Scientist: This site on the ribosomal silencing factor RsfS from Bacillota mixes aromatic and aliphatic side chains with charged ones, across strands, helices and loops. How does a nanobody cover the oily parts without leaving polar groups unpaired?

The target sequence is: MRRREGKSSRHEPGEEGTRLTELEVAIRAAQAAEGKKAERVVILDMRPLTVVTDYFVICSGQSMPQVRAIARGIEEALEKDGVRLRRREGDDRSSWILLDFGGVVVHVFHHAEREYYDLERLWADAPRVEWSPVST

The starting nanobody is: EVQLVESGGGLVQPGRSLTLSCAASGFTISNYLMGWYRQAPGKQRELVAAINRGSSHIIDSVRGRFTISRDNAKNSIYLQMNSLRPEDTALYYCARNNPYVVKADYVEYWGQGTQVTVSS

Folding the sequences together gives this model.
Amino acid sequence: MRRREGKSSRHEPGEEGTRLTELEVAIRAAQAAEGKKAERVVILDMRPLTVVTDYFVICSGQSMPQVRAIARGIEEALEKDGVRLRRREGDDRSSWILLDFGGVVVHVFHHAEREYYDLERLWADAPRVEWSPVST
Amino acid sequence: EVQLVESGGGLVQPGRSLTLSCAASGFTISNYLMGWYRQAPGKQRELVAAINRGSSHIIDSVRGRFTISRDNAKNSIYLQMNSLRPEDTALYYCARNNPYVVKADYVEYWGQGTQVTVSS
Repeated sequence: MRRREGKSSRHEPGEEGTRLTELEVAIRAAQAAEGKKAERVVILDMRPLTVVTDYFVICSGQSMPQVRAIARGIEEALEKDGVRLRRREGDDRSSWILLDFGGVVVHVFHHAEREYYDLERLWADAPRVEWSPVST
Repeated sequence: EVQLVESGGGLVQPGRSLTLSCAASGFTISNYLMGWYRQAPGKQRELVAAINRGSSHIIDSVRGRFTISRDNAKNSIYLQMNSLRPEDTALYYCARNNPYVVKADYVEYWGQGTQVTVSS
């Protein structure tokens, strides 16, 4: 039971089982993207800059089919962890896909569109989160 | 009621400057991703600049010439346009963006626009 006790880095008496924090969700999304060979996978801490989400995960694919595969891989990995996709958006050509998990929003770009959208420059003041790929 | 009111457009010679203003009402501007867009005749609306709580962004074609700023006390954003060129001629719009992206198709609220004309 999630409400009873958790095993987090900050141990709390009476906790058992834990749901993922938003940071943990962001890291798992990034790891899933890496597992699909996504490029330039970054996590931005959005909390200082907006009230609508806690983290962005931004990554790229080399082709439209890879963009779709990365997005599906992220969604499937998070679903296995009990994290539901709330909303999916993007263009009809799959050159950009947005996955909204509430506290984490994932952007999957075709690599050419990423430079045009320039989200990293737009959000240049967002702290980047250090994270480890799945294999580590 | 959300309203965005632009002002400051006009006819100017190349090389001159203009300051556009956008006064917002019905919401606190510093909590949102705000932007300036422009639409030249026969073209689609394009982002010019965006600003959020802590940072700003200017598109490459006007970087070094245009600056976006915000005055929270006046609940307003501004676009300072220096070294204007004929290709900057457009209808300029203030916008409250979608919180995730700065694309015209996802803008939540538009102003009515203010015309900037740069002619030699």

Colleague: Every structure and binding effect here is computed, and none is measured. Numbering runs sequentially along each chain, with no antibody scheme.

Scientist: The first round combines G54→D, H57→G and Y100→H in the binder. What is the consequence for binding?

Colleague: Reduced binding is predicted. Beforehand, H57 in CDR2 rests against target D118, R121 and L122. Y100 in CDR3 sits among target V52, F56, L98, V105 and H107 and hydrogen-bonds to R87 and D100, while binder G54 makes little contact. The variant cannot be placed reliably, and no single mutation can be blamed.

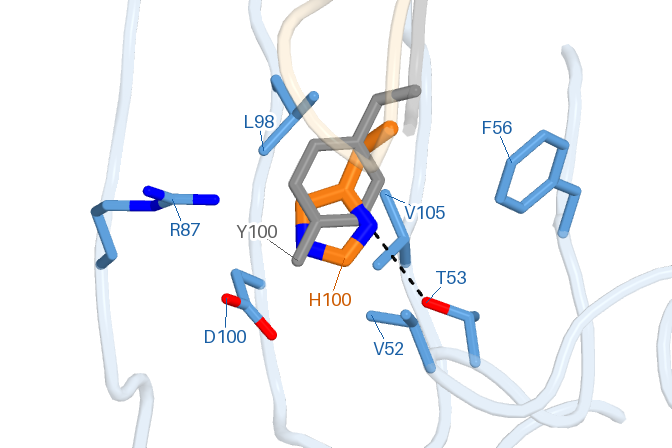
Y100→H near target F56, R87 and D100, with the old side chain gray, the new one orange and target residues blue. Only one of the repeated predictions is pictured each time, with dashes for its possible hydrogen bonds; some don't hold up in repeat predictions, and the text doesn't count them.

Scientist: Gain, loss or no change from V101→I?

Colleague: A predicted gain, so this becomes the parent sequence. Valine at this CDR3 position meets target W96, whereas isoleucine also reaches F109, suggesting that its extra carbon fills hydrophobic space. Binder L47 and H57 also pick up target Y117, and H57 hydrogen-bonds to the backbone of target Y116.

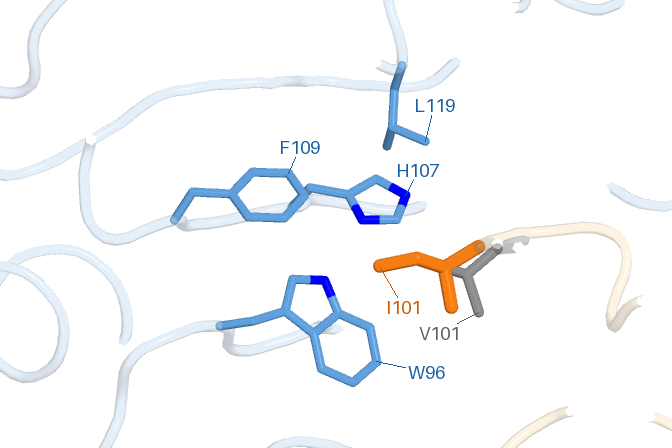
V101→I with target W96 and F109.

Scientist: Any binding penalty from S55→G in CDR2?

Colleague: Yes, a predicted penalty. Serine only grazes target R121, L122, A124 and D125, and glycine grazes just L122. Elsewhere, binder L33 loses target W123 and binder Y106 loses target E89. A looser loop is one possible explanation.

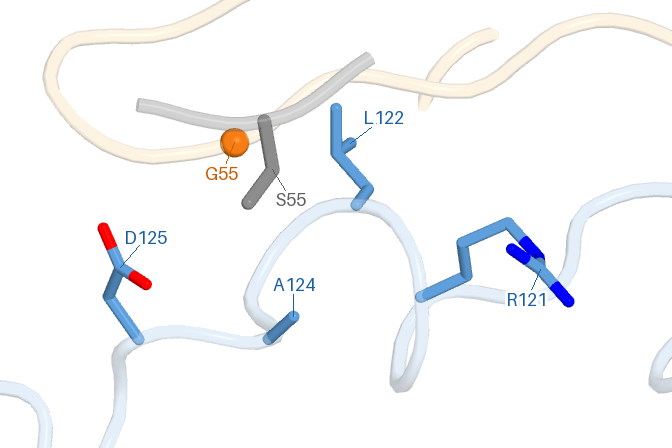
S55→G with target R121, L122, A124 and D125.

Scientist: Is Y100→F an improvement or a regression over the parent sequence?

Colleague: Neither; it is modelled on par, so tyrosine stays. Both rings lie against target V52, T53, F56, L98 and V105, so the hydroxyl seems dispensable. F100 adds a hydrogen bond from its backbone to target H107, while binder H57 and I59 lose contacts around target Y116 and Y117.

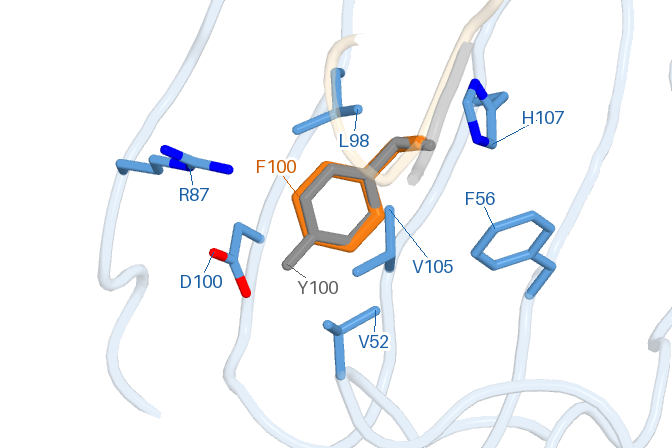
Y100→F with target F56, L98, V105 and H107.

Scientist: Is N52→I in CDR2 likely to hurt the interaction?

Colleague: No, predicted binding stays about the same, and asparagine is retained. Its hydrogen bond to the backbone of target L122 gives way to nonpolar contact with L122 and W123. Binder L33, L47 and I59 also lose contacts, so the gains and losses may cancel.

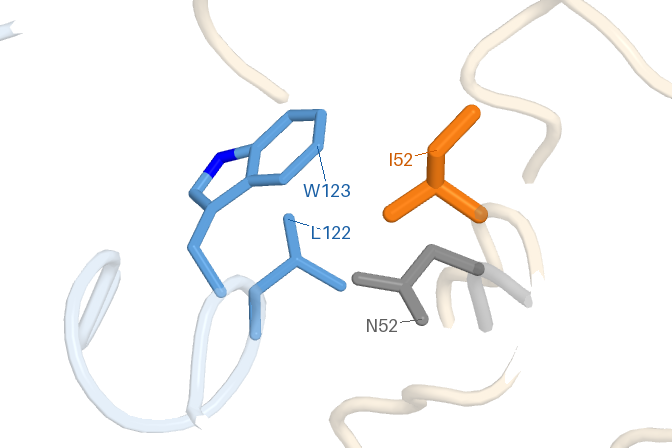
N52→I with target L122 and W123.

Scientist: Would A50→V, N52→L and Y106→W together bind more weakly than the parent sequence, or more strongly?

Colleague: More weakly, by prediction. Leucine touches target W123 but gives up the bond to the L122 backbone. Binder position 50 still meets target L122, and position 106 still meets target E89 and W96, while binder L47 and H57 lose target Y117. The mutations' separate effects are unresolved.

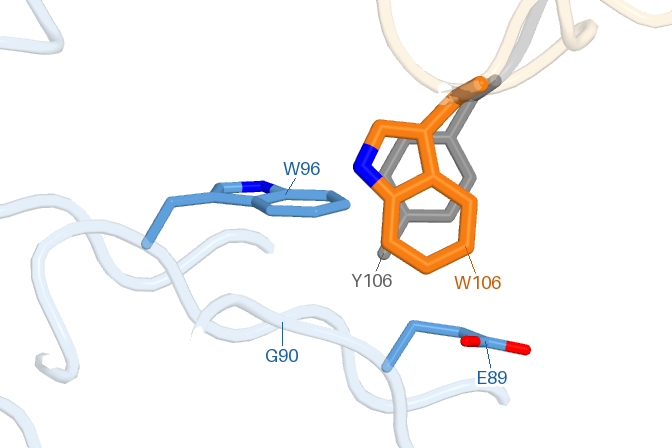
Y106→W with target E89, G90 and W96.

Scientist: Summarise what K103→E in CDR3 does to binding.

Colleague: It reduces predicted binding. Lysine lies along target W96 and Y117 and hydrogen-bonds to Y117. Glutamate is shorter and oppositely charged, which plausibly suits those rings less well, but it yields no dependable structure to inspect.

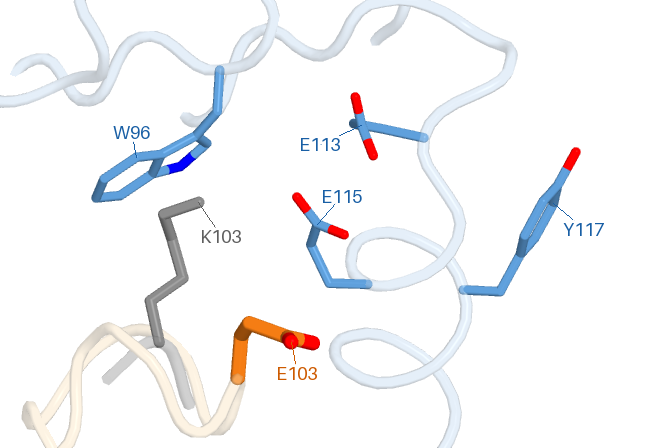
K103→E with target W96, E113, E115 and Y117.

Scientist: Do L33→Q, G54→Y and S56→Y together bring a gain, a loss or no change?

Colleague: Essentially no computed change, so the parent sequence stands. In CDR2, Y54 meets target L49 and D125 and hydrogen-bonds to the L49 backbone, where glycine offers little. In CDR1, glutamine largely surrenders leucine's packing against target L122 and W123, perhaps offsetting that. Binder position 56 remains peripheral.

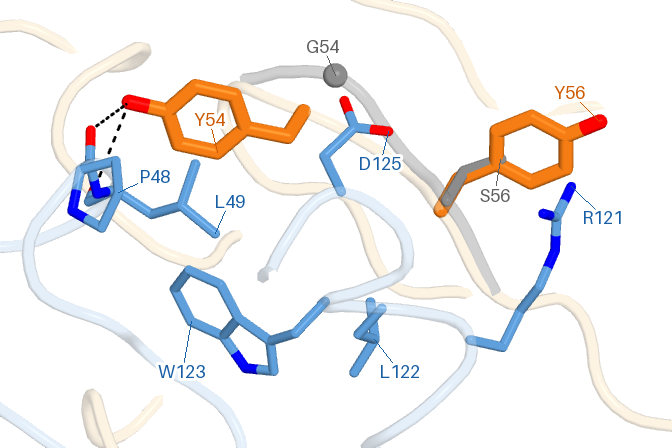
G54→Y and S56→Y with target L49, R121, L122 and D125.

Scientist: Any penalty from Y100→H on its own?

Colleague: Yes, a penalty is predicted. Histidine hydrogen-bonds to target T53 and R87 and keeps F56, L98 and V105, but loses V52. CDR2's hydrogen bonds also rearrange. Since phenylalanine is tolerated, this patch probably values a hydrophobic ring above added polar bonds.

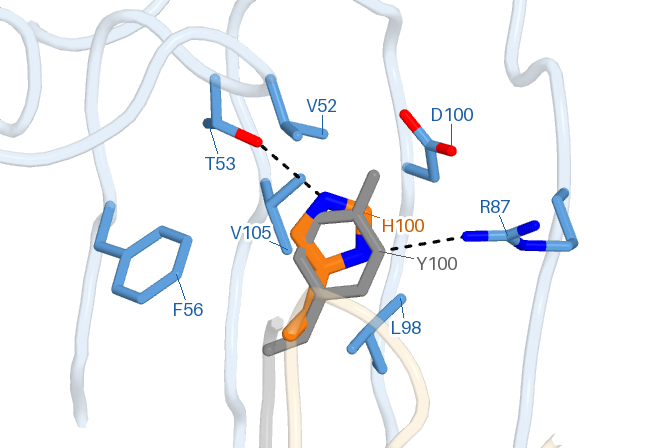
Y100→H with target V52, T53, F56 and R87.

Scientist: Is K103→W an improvement or a regression?

Colleague: A predicted regression, with no trustworthy placement of the binder. Tryptophan may be too bulky for lysine's place beside target W96 and Y117, and it lacks the flexible, charged tip.

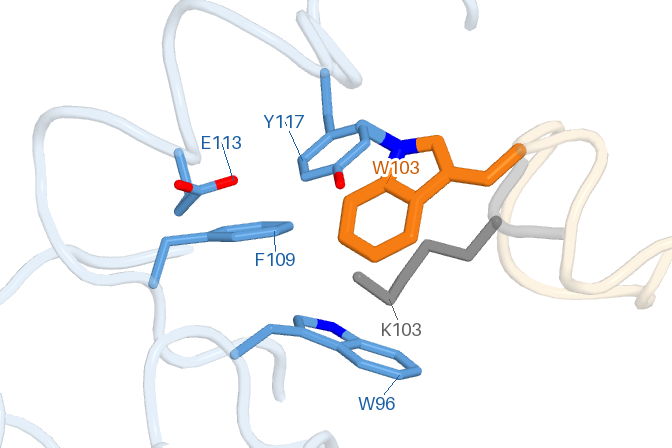
K103→W with target W96, F109 and Y117.

Scientist: Is a round combining N52→T, S55→G and S56→A likely to hurt?

Colleague: No, it is predicted to help greatly, and all three enter the parent sequence. Threonine keeps asparagine's bond to the target L122 backbone while also nestling against L122 and W123. Binder G55 now forms a backbone-to-backbone hydrogen bond with target L122, and binder G54 does likewise with target A124 and D125. Binder position 56 stays marginal.

Small side chains may let the two backbones approach. Yet S55→G alone is unfavorable, so its effect apparently depends on its neighbours, and the credit belongs to the combination.

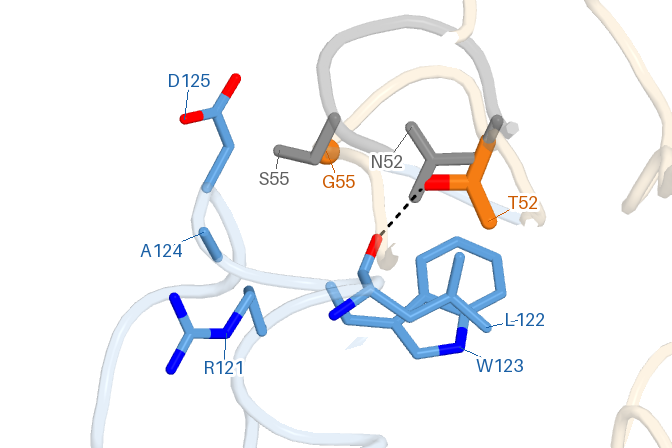
S55→G and N52→T with target L122, W123, A124 and D125.

Scientist: Would Y106→R make binding weaker or stronger?

Colleague: Stronger, by prediction, and it is carried forward. Both side chains at this CDR3 position lean on target W96, but arginine adds a hydrogen bond to the backbone of target G90. Its length and hydrogen-bond donors probably let it do both jobs.

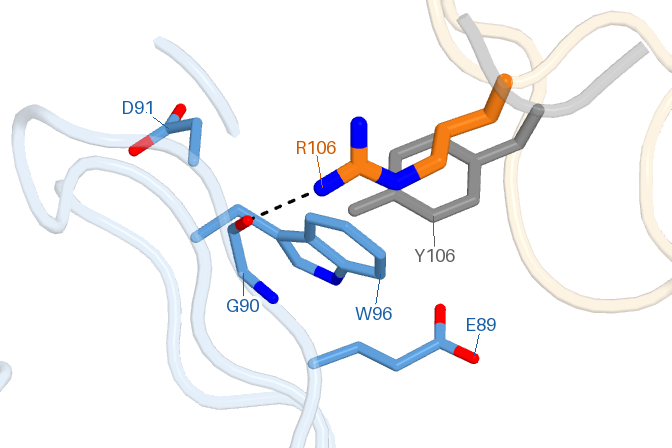
Y106→R with target G90, D91 and W96.

Scientist: Summarise the effect of N31→R, P99→L and V102→L together.

Colleague: Greatly reduced predicted binding. Position 31 in CDR1 has no stable contact either way. In CDR3, L99 keeps target V52 and adds W123, and L102 presses on target W96, Y117 and L122, where valine makes only glancing contact. However, binder I101 loses target F109 and Y117, and binder K103 loses its bond to Y117. The added bulk may displace these neighbours, though no mutation is isolated.

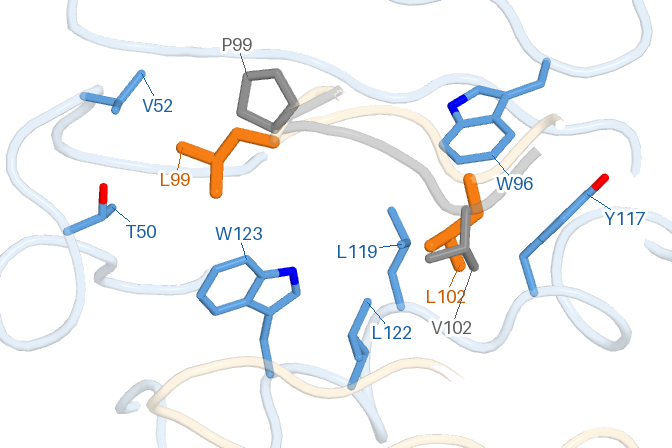
P99→L and V102→L with target V52, W96, Y117, L122 and W123.

Scientist: Gain, loss or no change from K103→L?

Colleague: A predicted loss. Leucine preserves contact with target W96 and Y117, but forfeits the hydrogen bond to Y117 and the salt bridge that lysine now makes with target D91. Alongside the glutamate and tryptophan results, this suggests that the charged amine matters.

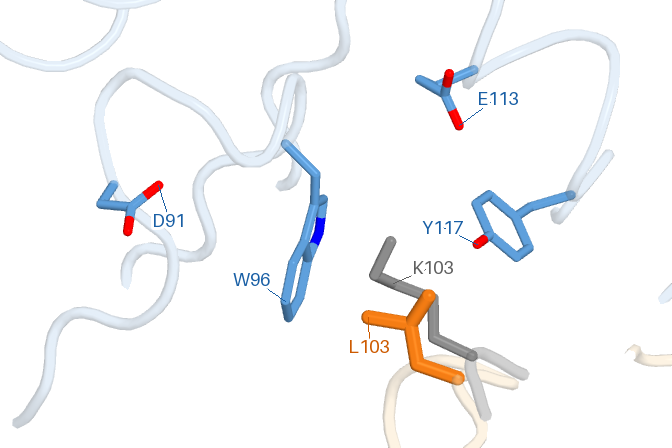
K103→L with target D91, W96 and Y117.

Scientist: Any penalty from the reversion I101→V?

Colleague: Yes, a large predicted penalty, so isoleucine stays. It spans target W96, F109 and Y117, whereas valine reaches only W96. Removing one carbon probably leaves a gap among those rings.

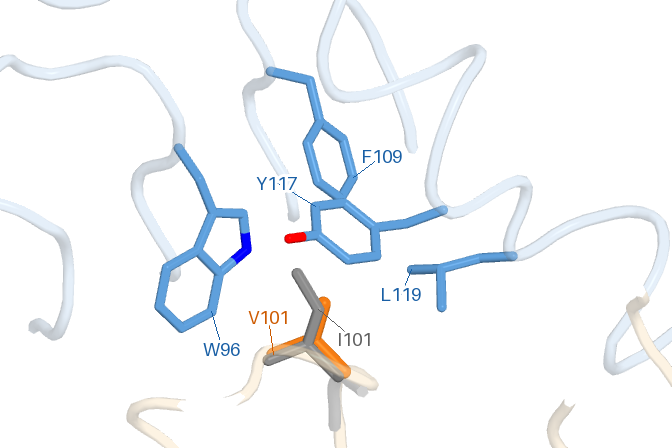
I101→V with target W96, F109 and Y117.

Scientist: Which design is best overall?

Colleague: The one carrying N52→T, S55→G, S56→A, V101→I and Y106→R. Its predicted binding is far better than the starting nanobody's, and its interface is modelled with confidence.

Its sequence is: EVQLVESGGGLVQPGRSLTLSCAASGFTISNYLMGWYRQAPGKQRELVAAITRGGAHIIDSVRGRFTISRDNAKNSIYLQMNSLRPEDTALYYCARNNPYIVKADRVEYWGQGTQVTVSS

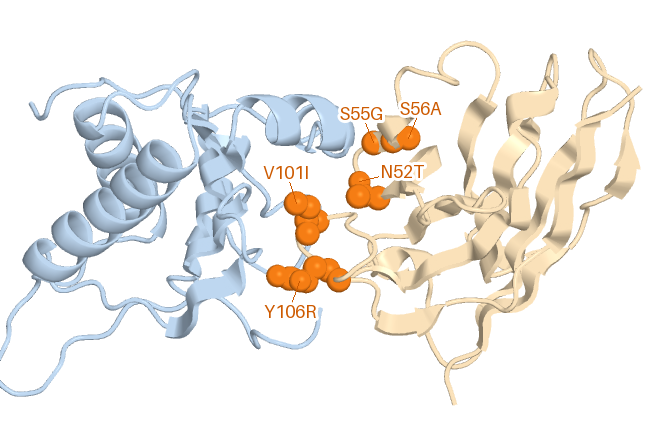
The final complex, with the target pale blue, the binder pale orange and side chains that differ from the start as orange spheres.

Scientist: What does this target want from a binder?

Colleague: In CDR3, the predictions favor a hydrophobic aromatic ring, tyrosine or phenylalanine, at 100, and isoleucine at 101 to reach into the target's aromatic cluster. They favor lysine at 103 and arginine at 106, both lying against target W96 while offering polar tips to target D91 and G90 respectively. In CDR2, they favor threonine at 52 together with glycines at 54 and 55 and alanine at 56, a loop that pairs with the target backbone from L122 to D125.

They argue against histidine at binder position 100, valine at 101, replacing lysine at 103, and introducing glycine at 55 alone. Enlarging 99 and 102 together is also suspect, because new contacts may come at the cost of better ones nearby.